# Fitting a Minibinder to a HicB Family Protein

The surface covered by this 70-residue minibinder belongs to a HicB family protein from Streptosporangiaceae. It comprises a loop with exposed backbone, a helix bearing acidic and hydrophobic side chains, and a second loop just beyond that helix. All structures and binding outcomes described here are computed predictions, not laboratory measurements.

Target sequence: MNKTIKYVVTFENGRWVSRCPTGEVEGVGVAASLSQLERDLAEIHAWAWPESTPGVEFTFDLPEEVAGVVAEYSREKELAETHTKRAAELAVRAAKMLTSHWSEPDTARVMGLSKQRVHQLKVSA

Starting binder: MKLRRDFLLFLQFIFSSPKYRAAFADLFKEMGLSSSEEDIRKFVNSISEEEAEKYADDLRKKFRKIIKEQ

Predicted starting complex, target first:
């Protein structure tokens, strides 16, 4: 039920700086680390809205020279996470199917997994 | 000690905005604060815990009123 306040965060003169682009709050946060900046803003939120304290959310406005690399990394990371999820689903299906034909040790050798892992996959829902 | 730190943090946050500096000008005058950011830390360290609590309450109430009216 608690909403969040979104901040655009930039790195300026050796410090992280937050600004709310919608103008919901007009103050600027400044801290040496992103963790400290987030904590500082969370405390300000708790002071301002003690009954329904909104969360803190960051969007980064990065220098052009690094923004492209970060976007590429993020895209490739999402793809890797998708492939990891699909492989996990297939591992469950394969473990269940193969153990209907062969022992768990033989299934483990075929799948390149431990016997313990094959058993875990076999009994999962 | 936590109160004093939180008060400093909130005061710096308010001073960072020209709009908030204008809106809080009367309260800052009561506190004896100029518009100098360098003086904020000195001020917070110079007052008693009781004074800090009072000023923090005043600032929070005014801030909540400003936010509510937006």
């Amino acid at each position: 039920m608690n909403k969040t306040i979104k901040y655009v965060v930039t790195f300026e003169n050796g410090r992280w700086v937050s600004r709310c682009p919608t103008g919901e709050v007009e103050g600027v946060g400044v801290a040496a680390s992103l963790s400290q900046l987030e904590r500082d803003l969370a405390e300000i939120h708790a002071w301002a809205w003690p009954e329904s304290t909104p969360g803190v959310e960051f969007t980064f406005d990065l220098p052009e020279e690094v923004a492209g690399v970060v976007a590429e990394y993020s895209r490739e990371k999402e793809l890797a996470e998708t492939h990891t999820k699909r492989a996990a689903e297939l591992a469950v299906r394969a473990a269940k199917m193969l153990t209907s034909h062969w022992s768990e040790p033989d299934t483990a050798r075929v799948m390149g997994l431990s016997k313990q892992r094959v058993h875990q996959l076999k009994v999962s829902a | 000690m936590k109160l004093r730190r939180d008060f400093l943090l909130f005061l710096q946050f308010i001073f960072s905005s020209p709009k908030y500096r204008a809106a809080f000008a009367d309260l800052f005058k009561e506190m004896g604060l100029s518009s100098s950011e360098e003086d904020i830390r000195k001020f917070v360290n110079s007052i008693s815990e009781e004074e800090a609590e009072k000023y923090a309450d005043d600032l929070r109430k005014k801030f909540r009123k400003i936010i509510k009216e937006q």

The binder's first helix lies across target Asp40, Ile44 and Trp47 and reaches the loop from Val25 to Val28. Its second helix meets that same loop, and its fourth runs past target Trp47 to Pro50. Each candidate makes one or more swaps in the template, the best binder so far, and swaps are carried forward only when the candidate outperforms it.

## Candidate 1: S46N

Binder Ser46, in the third helix, has no lasting contact with the target. The S46N form is predicted to perform on a par with the template, which stays unchanged. Asparagine finds no regular partner either, so exchanging small polar residues here probably matters little.

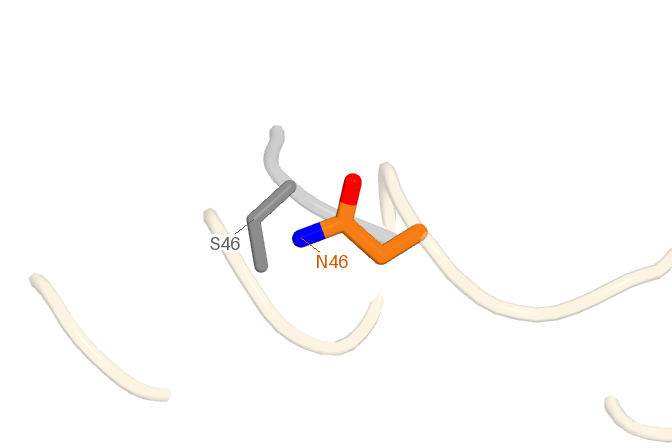
S46N, with no target residue near enough to draw; close-ups show the old side chain in gray, the new in orange and any target residues in blue. Dashes in these pictures mark polar contacts in a single prediction; the text counts only contacts that most of the models share.

## Candidate 2: S16T+F63L

Binder Ser16, in the first helix, rests on target Val28 and hydrogen-bonds to its backbone, while Phe63, in the fourth, lies against target Ala48. Predicted binding by this variant trails that of the template. Its placement on the target is uncertain, so contacts cannot explain the loss or assign it to either swap.

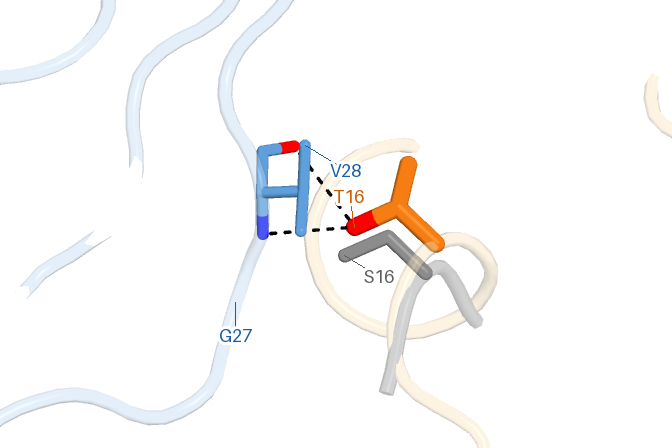
S16T beside target Gly27 and Val28.

## Candidate 3: R64T

Arg64, in the binder's fourth helix, hydrogen-bonds to the backbone of target Trp47 and Ala48 and leans on Ala48 and Pro50. The takeaway for R64T is that modelled binding holds roughly steady, and the template stands. Threonine is much shorter, which hints that arginine's reach is dispensable, although no reliable bound arrangement emerges to support this.

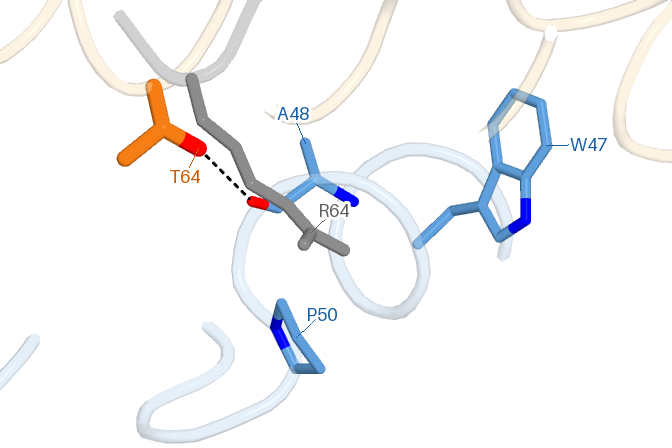
R64T with target Trp47, Ala48 and Pro50.

## Candidate 4: F13N+Y20S+I67H

Binder Phe13, in the first helix, nestles among target Val25, Gly27, Val28 and Ile44. Tyr20, in the second, covers target Glu26 and Gly27 and hydrogen-bonds to the Glu26 backbone. Ile67, in the fourth, touches target Trp49.

Together, the swaps are predicted to weaken binding, and the new contacts are unresolved. Trading aromatic rings for small polar groups plausibly sacrifices buried surface, but no single swap can be blamed.

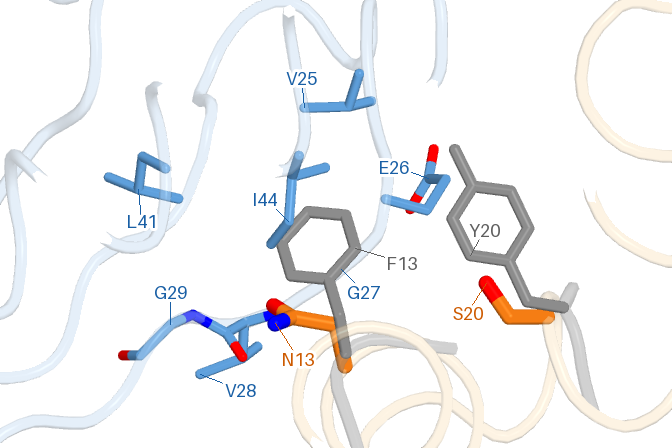
F13N and Y20S, overlaid on the template's pose, with target Val25 to Gly29, Leu41 and Ile44.

## Candidate 5: Y20E+R60F

Binder Tyr20 sits on target Glu26 and Gly27, and Arg60, in the fourth helix, lies along target Trp47. Against the target, the Y20E+R60F form is expected to perform worse than the template. It cannot be positioned with confidence. A glutamate could repel target Glu26, though the accompanying phenylalanine may also contribute.

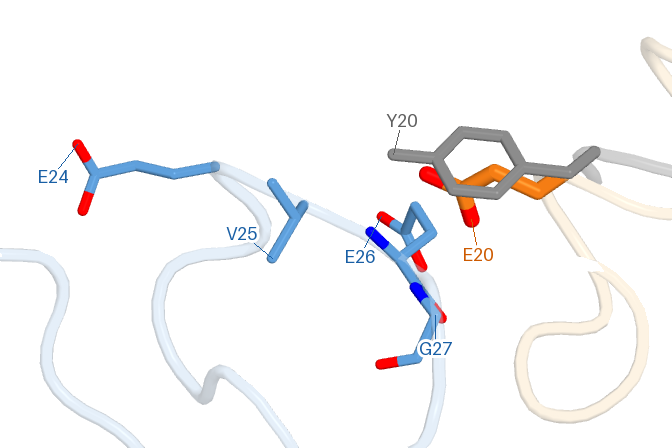
Y20E, overlaid on the template's pose, with target Glu24 to Gly27.

## Candidate 6: R64H+I67Q

Binder Arg64 bonds to the backbone of target Trp47 and Ala48, and binder Ile67 contacts target Trp49. Computed binding by the variant resembles that of the template, so neither swap is adopted.

His64 keeps the hydrogen bond and packing at target Ala48, Gln67 only grazes target Glu24 and Trp49, and binder Gln70 loses its bond to the backbone of target Glu24. This end of the helix appears to tolerate some rearrangement.

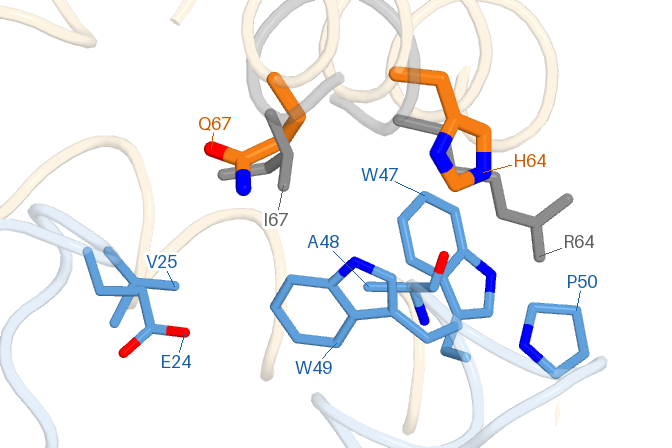
R64H and I67Q with target Glu24, Val25 and Trp47 to Pro50.

## Candidate 7: S17N+F63L

Ser17, in the loop after the binder's first helix, touches target Glu26, and binder Phe63 rests on target Ala48. For this pair, the prediction is that binding deteriorates. No dependable geometry accompanies the result. F63L has now appeared in two weaker candidates, which casts suspicion on it without isolating its effect.

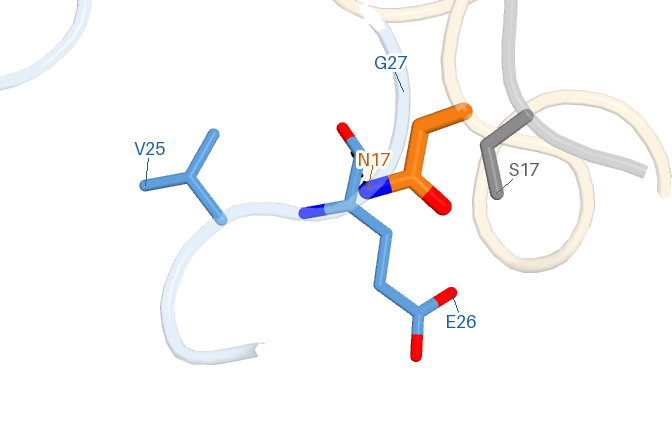
S17N beside target Val25, Glu26 and Gly27.

## Candidate 8: R60E

Binder Arg60 lies against the indole ring of target Trp47. In the calculations, R60E weakens binding, and the glutamate's contacts remain uncertain. Arginine's long chain and flat, positive tip generally suit an aromatic neighbor, so a shorter, negative side chain is probably a poorer match.

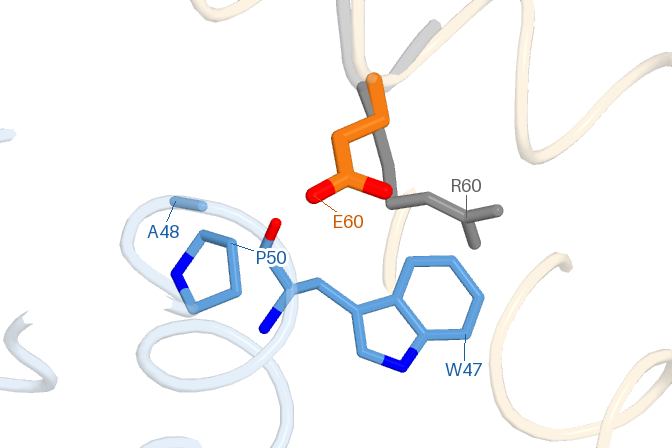
R60E, overlaid on the template's pose, with target Trp47, Ala48 and Pro50.

## Candidate 9: F7M+S16T

In the binder's first helix, Phe7 presses on target Trp47, and Ser16 bonds to the backbone of target Val28. The F7M+S16T form is predicted to perform better than the template and replaces it.

Met7 only brushes target Trp47, while Thr16 preserves both the bond and the packing at Val28. Threonine adds a methyl group and methionine adds flexibility, but the contacts do not explain the gain. S16T also occurred in the weaker Candidate 2, so the accompanying swap evidently matters.

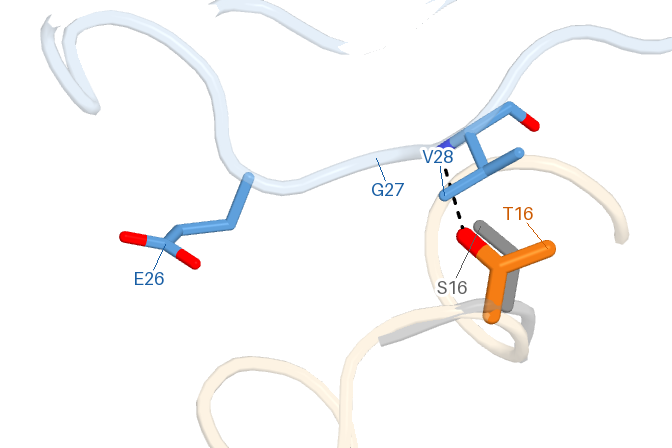
S16T with target Glu26, Gly27 and Val28.

## Candidate 10: L9E

Leu9, in the binder's first helix, sits against target Asp40. Modelled binding by the L9E variant falls behind that of the template. Glu9 puts its negative charge close to that aspartate, so repulsion probably replaces a useful packing contact.

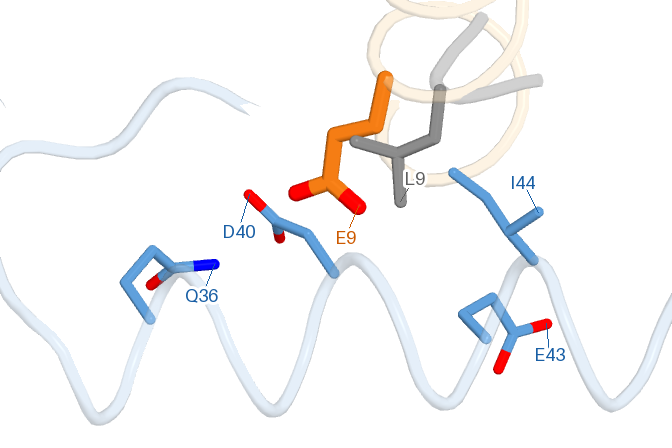
L9E with target Gln36, Asp40, Glu43 and Ile44.

## Candidate 11: Y20K

In the current template, binder Tyr20 covers target Val25 and Glu26 and bonds to the Glu26 backbone. The takeaway for Y20K is that predicted binding deteriorates sharply, with no trustworthy placement of the binder. Lysine might seem a natural partner for glutamate, but the site apparently values tyrosine's broad ring and hydrogen bond above an opposite charge.

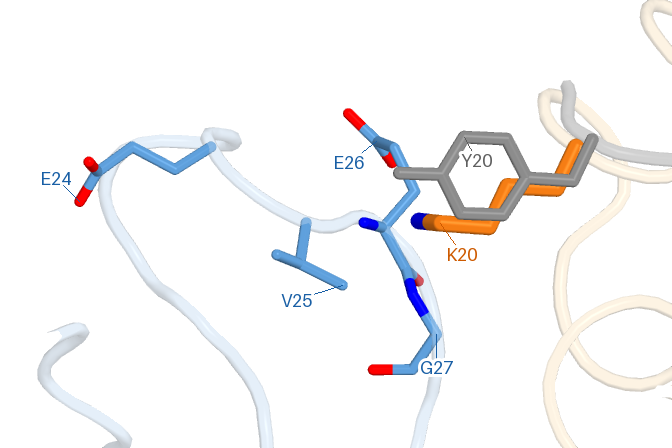
Y20K, overlaid on the template's pose, with target Glu24 to Gly27.

## Candidate 12: F13W

Binder Phe13 occupies a hydrophobic patch formed by target Val25, Gly27, Val28, Leu41 and Ile44. F13W is predicted to strengthen binding greatly, and this candidate becomes the template.

Trp13 retains all those partners except Leu41, and binder Leu3 newly settles against target Trp47. The larger ring probably fills the space between the target's loop and helix more completely. A side chain can thus fit better without gaining neighbors.

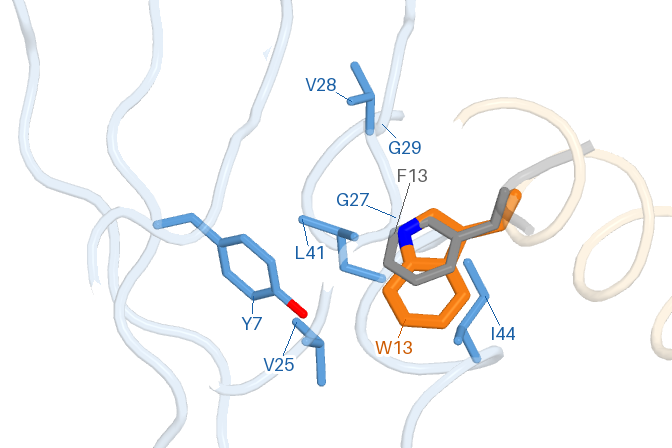
F13W among target Tyr7, Val25, Gly27, Val28, Gly29, Leu41 and Ile44.

## Candidate 13: L3E+S35D

Both positions lie in binder loops: Leu3 touches target Trp47, whereas Ser35 has no persistent target partner. In the model, the L3E+S35D form performs worse than the template.

Glu3 hydrogen-bonds to target Trp47, binder Arg60 gains a bond to that residue's backbone, and Asp35 remains unengaged. The new bonds may not repay the lost hydrophobic contact, and either added negative charge could be unwelcome near this acidic target surface.

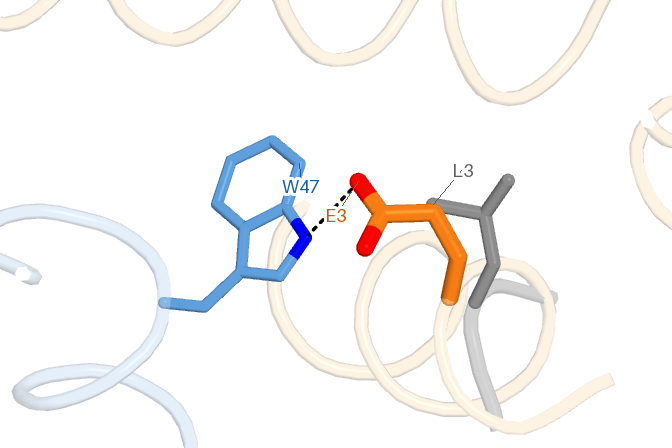
L3E beside target Trp47.

## Candidate 14: L9Q+F63M

Binder Leu9 now contacts target Asp40, Glu43 and Ile44, while binder Phe63 spans target Ala48 and Trp49. Predicted binding by this variant trails far behind that of the template.

Gln9 hydrogen-bonds to both acids and still touches Ile44, but Met63 keeps only Trp49. Binder Leu3 parts from target Trp47, and binder Trp13 from target Val28. Binder Arg60 gains a backbone bond to target Trp47, and binder Asp6 escapes the like charge of target Glu43. The lost packing seems to outweigh these polar gains, though each swap's share is unknown.

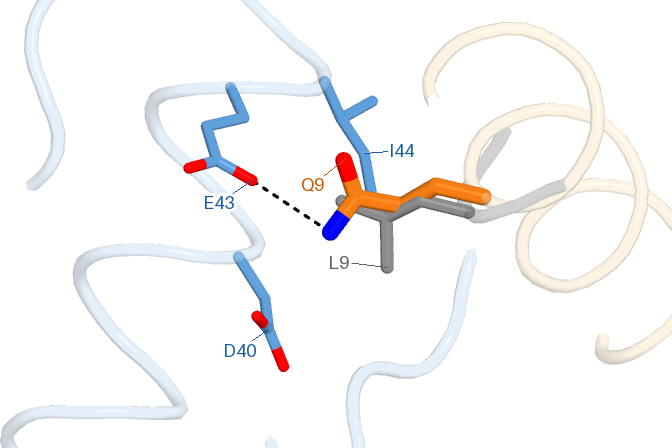
L9Q with target Asp40, Glu43 and Ile44.

## Candidate 15: A56G+R64H+Q70N

In the binder's fourth helix, Ala56 touches target Trp47 and Arg64 bonds to the backbone of target Ala48. The binder's terminal Gln70 bonds to the backbone of target Glu24. With these swaps, computed binding improves, and all three enter the template.

Gly56 scarcely reaches target Trp47, His64 keeps the Ala48 bond while resting on target Trp49, and Asn70 bonds to the backbone of target Gly23. Elsewhere, binder Arg5 forms a salt bridge with target Asp40, binder Phe10 reaches target Ala48, and binder Trp13 bonds to the backbone of target Gly27. Binder Leu3 leaves target Trp47, and binder Lys19 loses a salt bridge with target Glu26. Such scattered changes suggest that the binder reseats itself, with no single swap earning the credit.

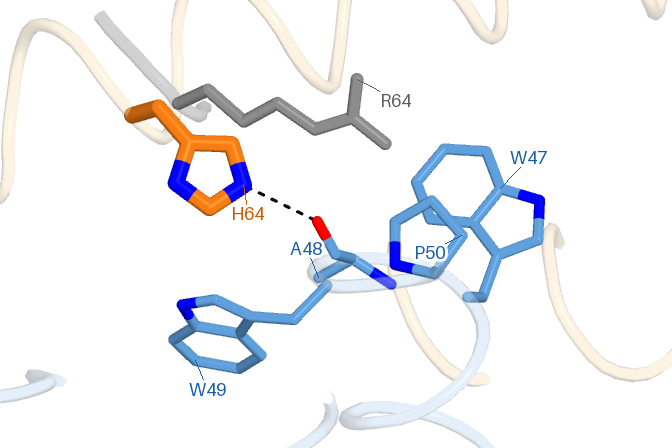
R64H with target Trp47, Ala48, Trp49 and Pro50.

## Candidate 16: S17T

Binder Ser17 touches target Glu26 from the short loop linking the binder's first two helices. S17T is predicted to weaken binding severely, so serine stays. The new contacts cannot be established, but threonine's branched side chain may crowd the target or distort the turn.

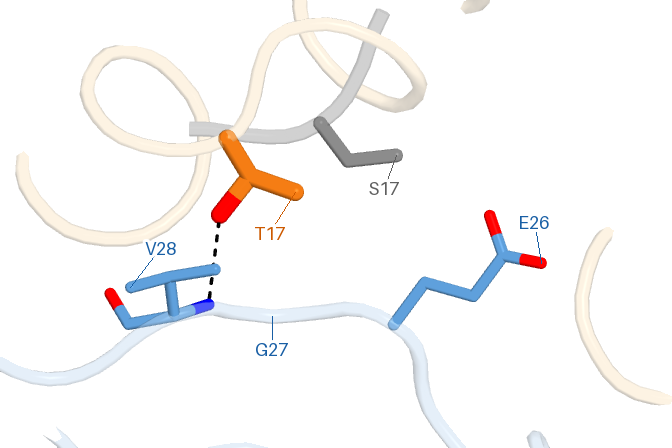
S17T beside target Glu26, Gly27 and Val28.

## The resulting design

Candidate 15 is the best overall, carrying F7M+F13W+S16T+A56G+R64H+Q70N. It is predicted to bind far better than the starting design, and its interface is modelled with confidence.

Final binder: MKLRRDMLLFLQWIFTSPKYRAAFADLFKEMGLSSSEEDIRKFVNSISEEEAEKYGDDLRKKFHKIIKEN

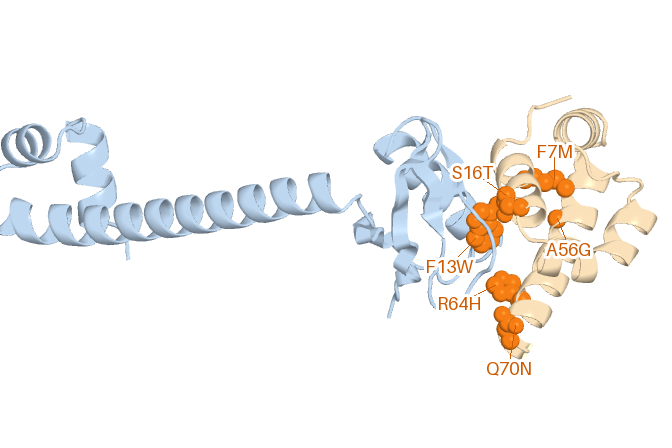
The whole final complex, with the target in pale blue, the binder in pale orange and side chains that differ from the start as orange spheres.

## What this target wants from a binder

Along the target's Val25 to Val28 loop, the predictions favor aromatic packing combined with hydrogen bonds to the backbone. The clearest evidence supports tryptophan at binder position 13 and tyrosine at 20, with a small serine between them at 17. At 16, serine and threonine both bond to target Val28.

On the target's helix, the predictions favor leucine at binder position 9 and arginine at 60, facing target Ile44 and Trp47 respectively. Binder Phe10 and Phe63 add aromatic cover from target Trp47 to Trp49, and binder Arg5 pairs with target Asp40 and Glu43, although none of these three is tested alone. Binder positions 7, 56, 64, 67 and 70 appear more accommodating.

The predictions argue against glutamate at binder positions 9 and 60, removing the ring at 20 and enlarging 17. Less certainly, they also discourage replacing Phe63 or giving up hydrophobic packing in exchange for extra hydrogen bonds.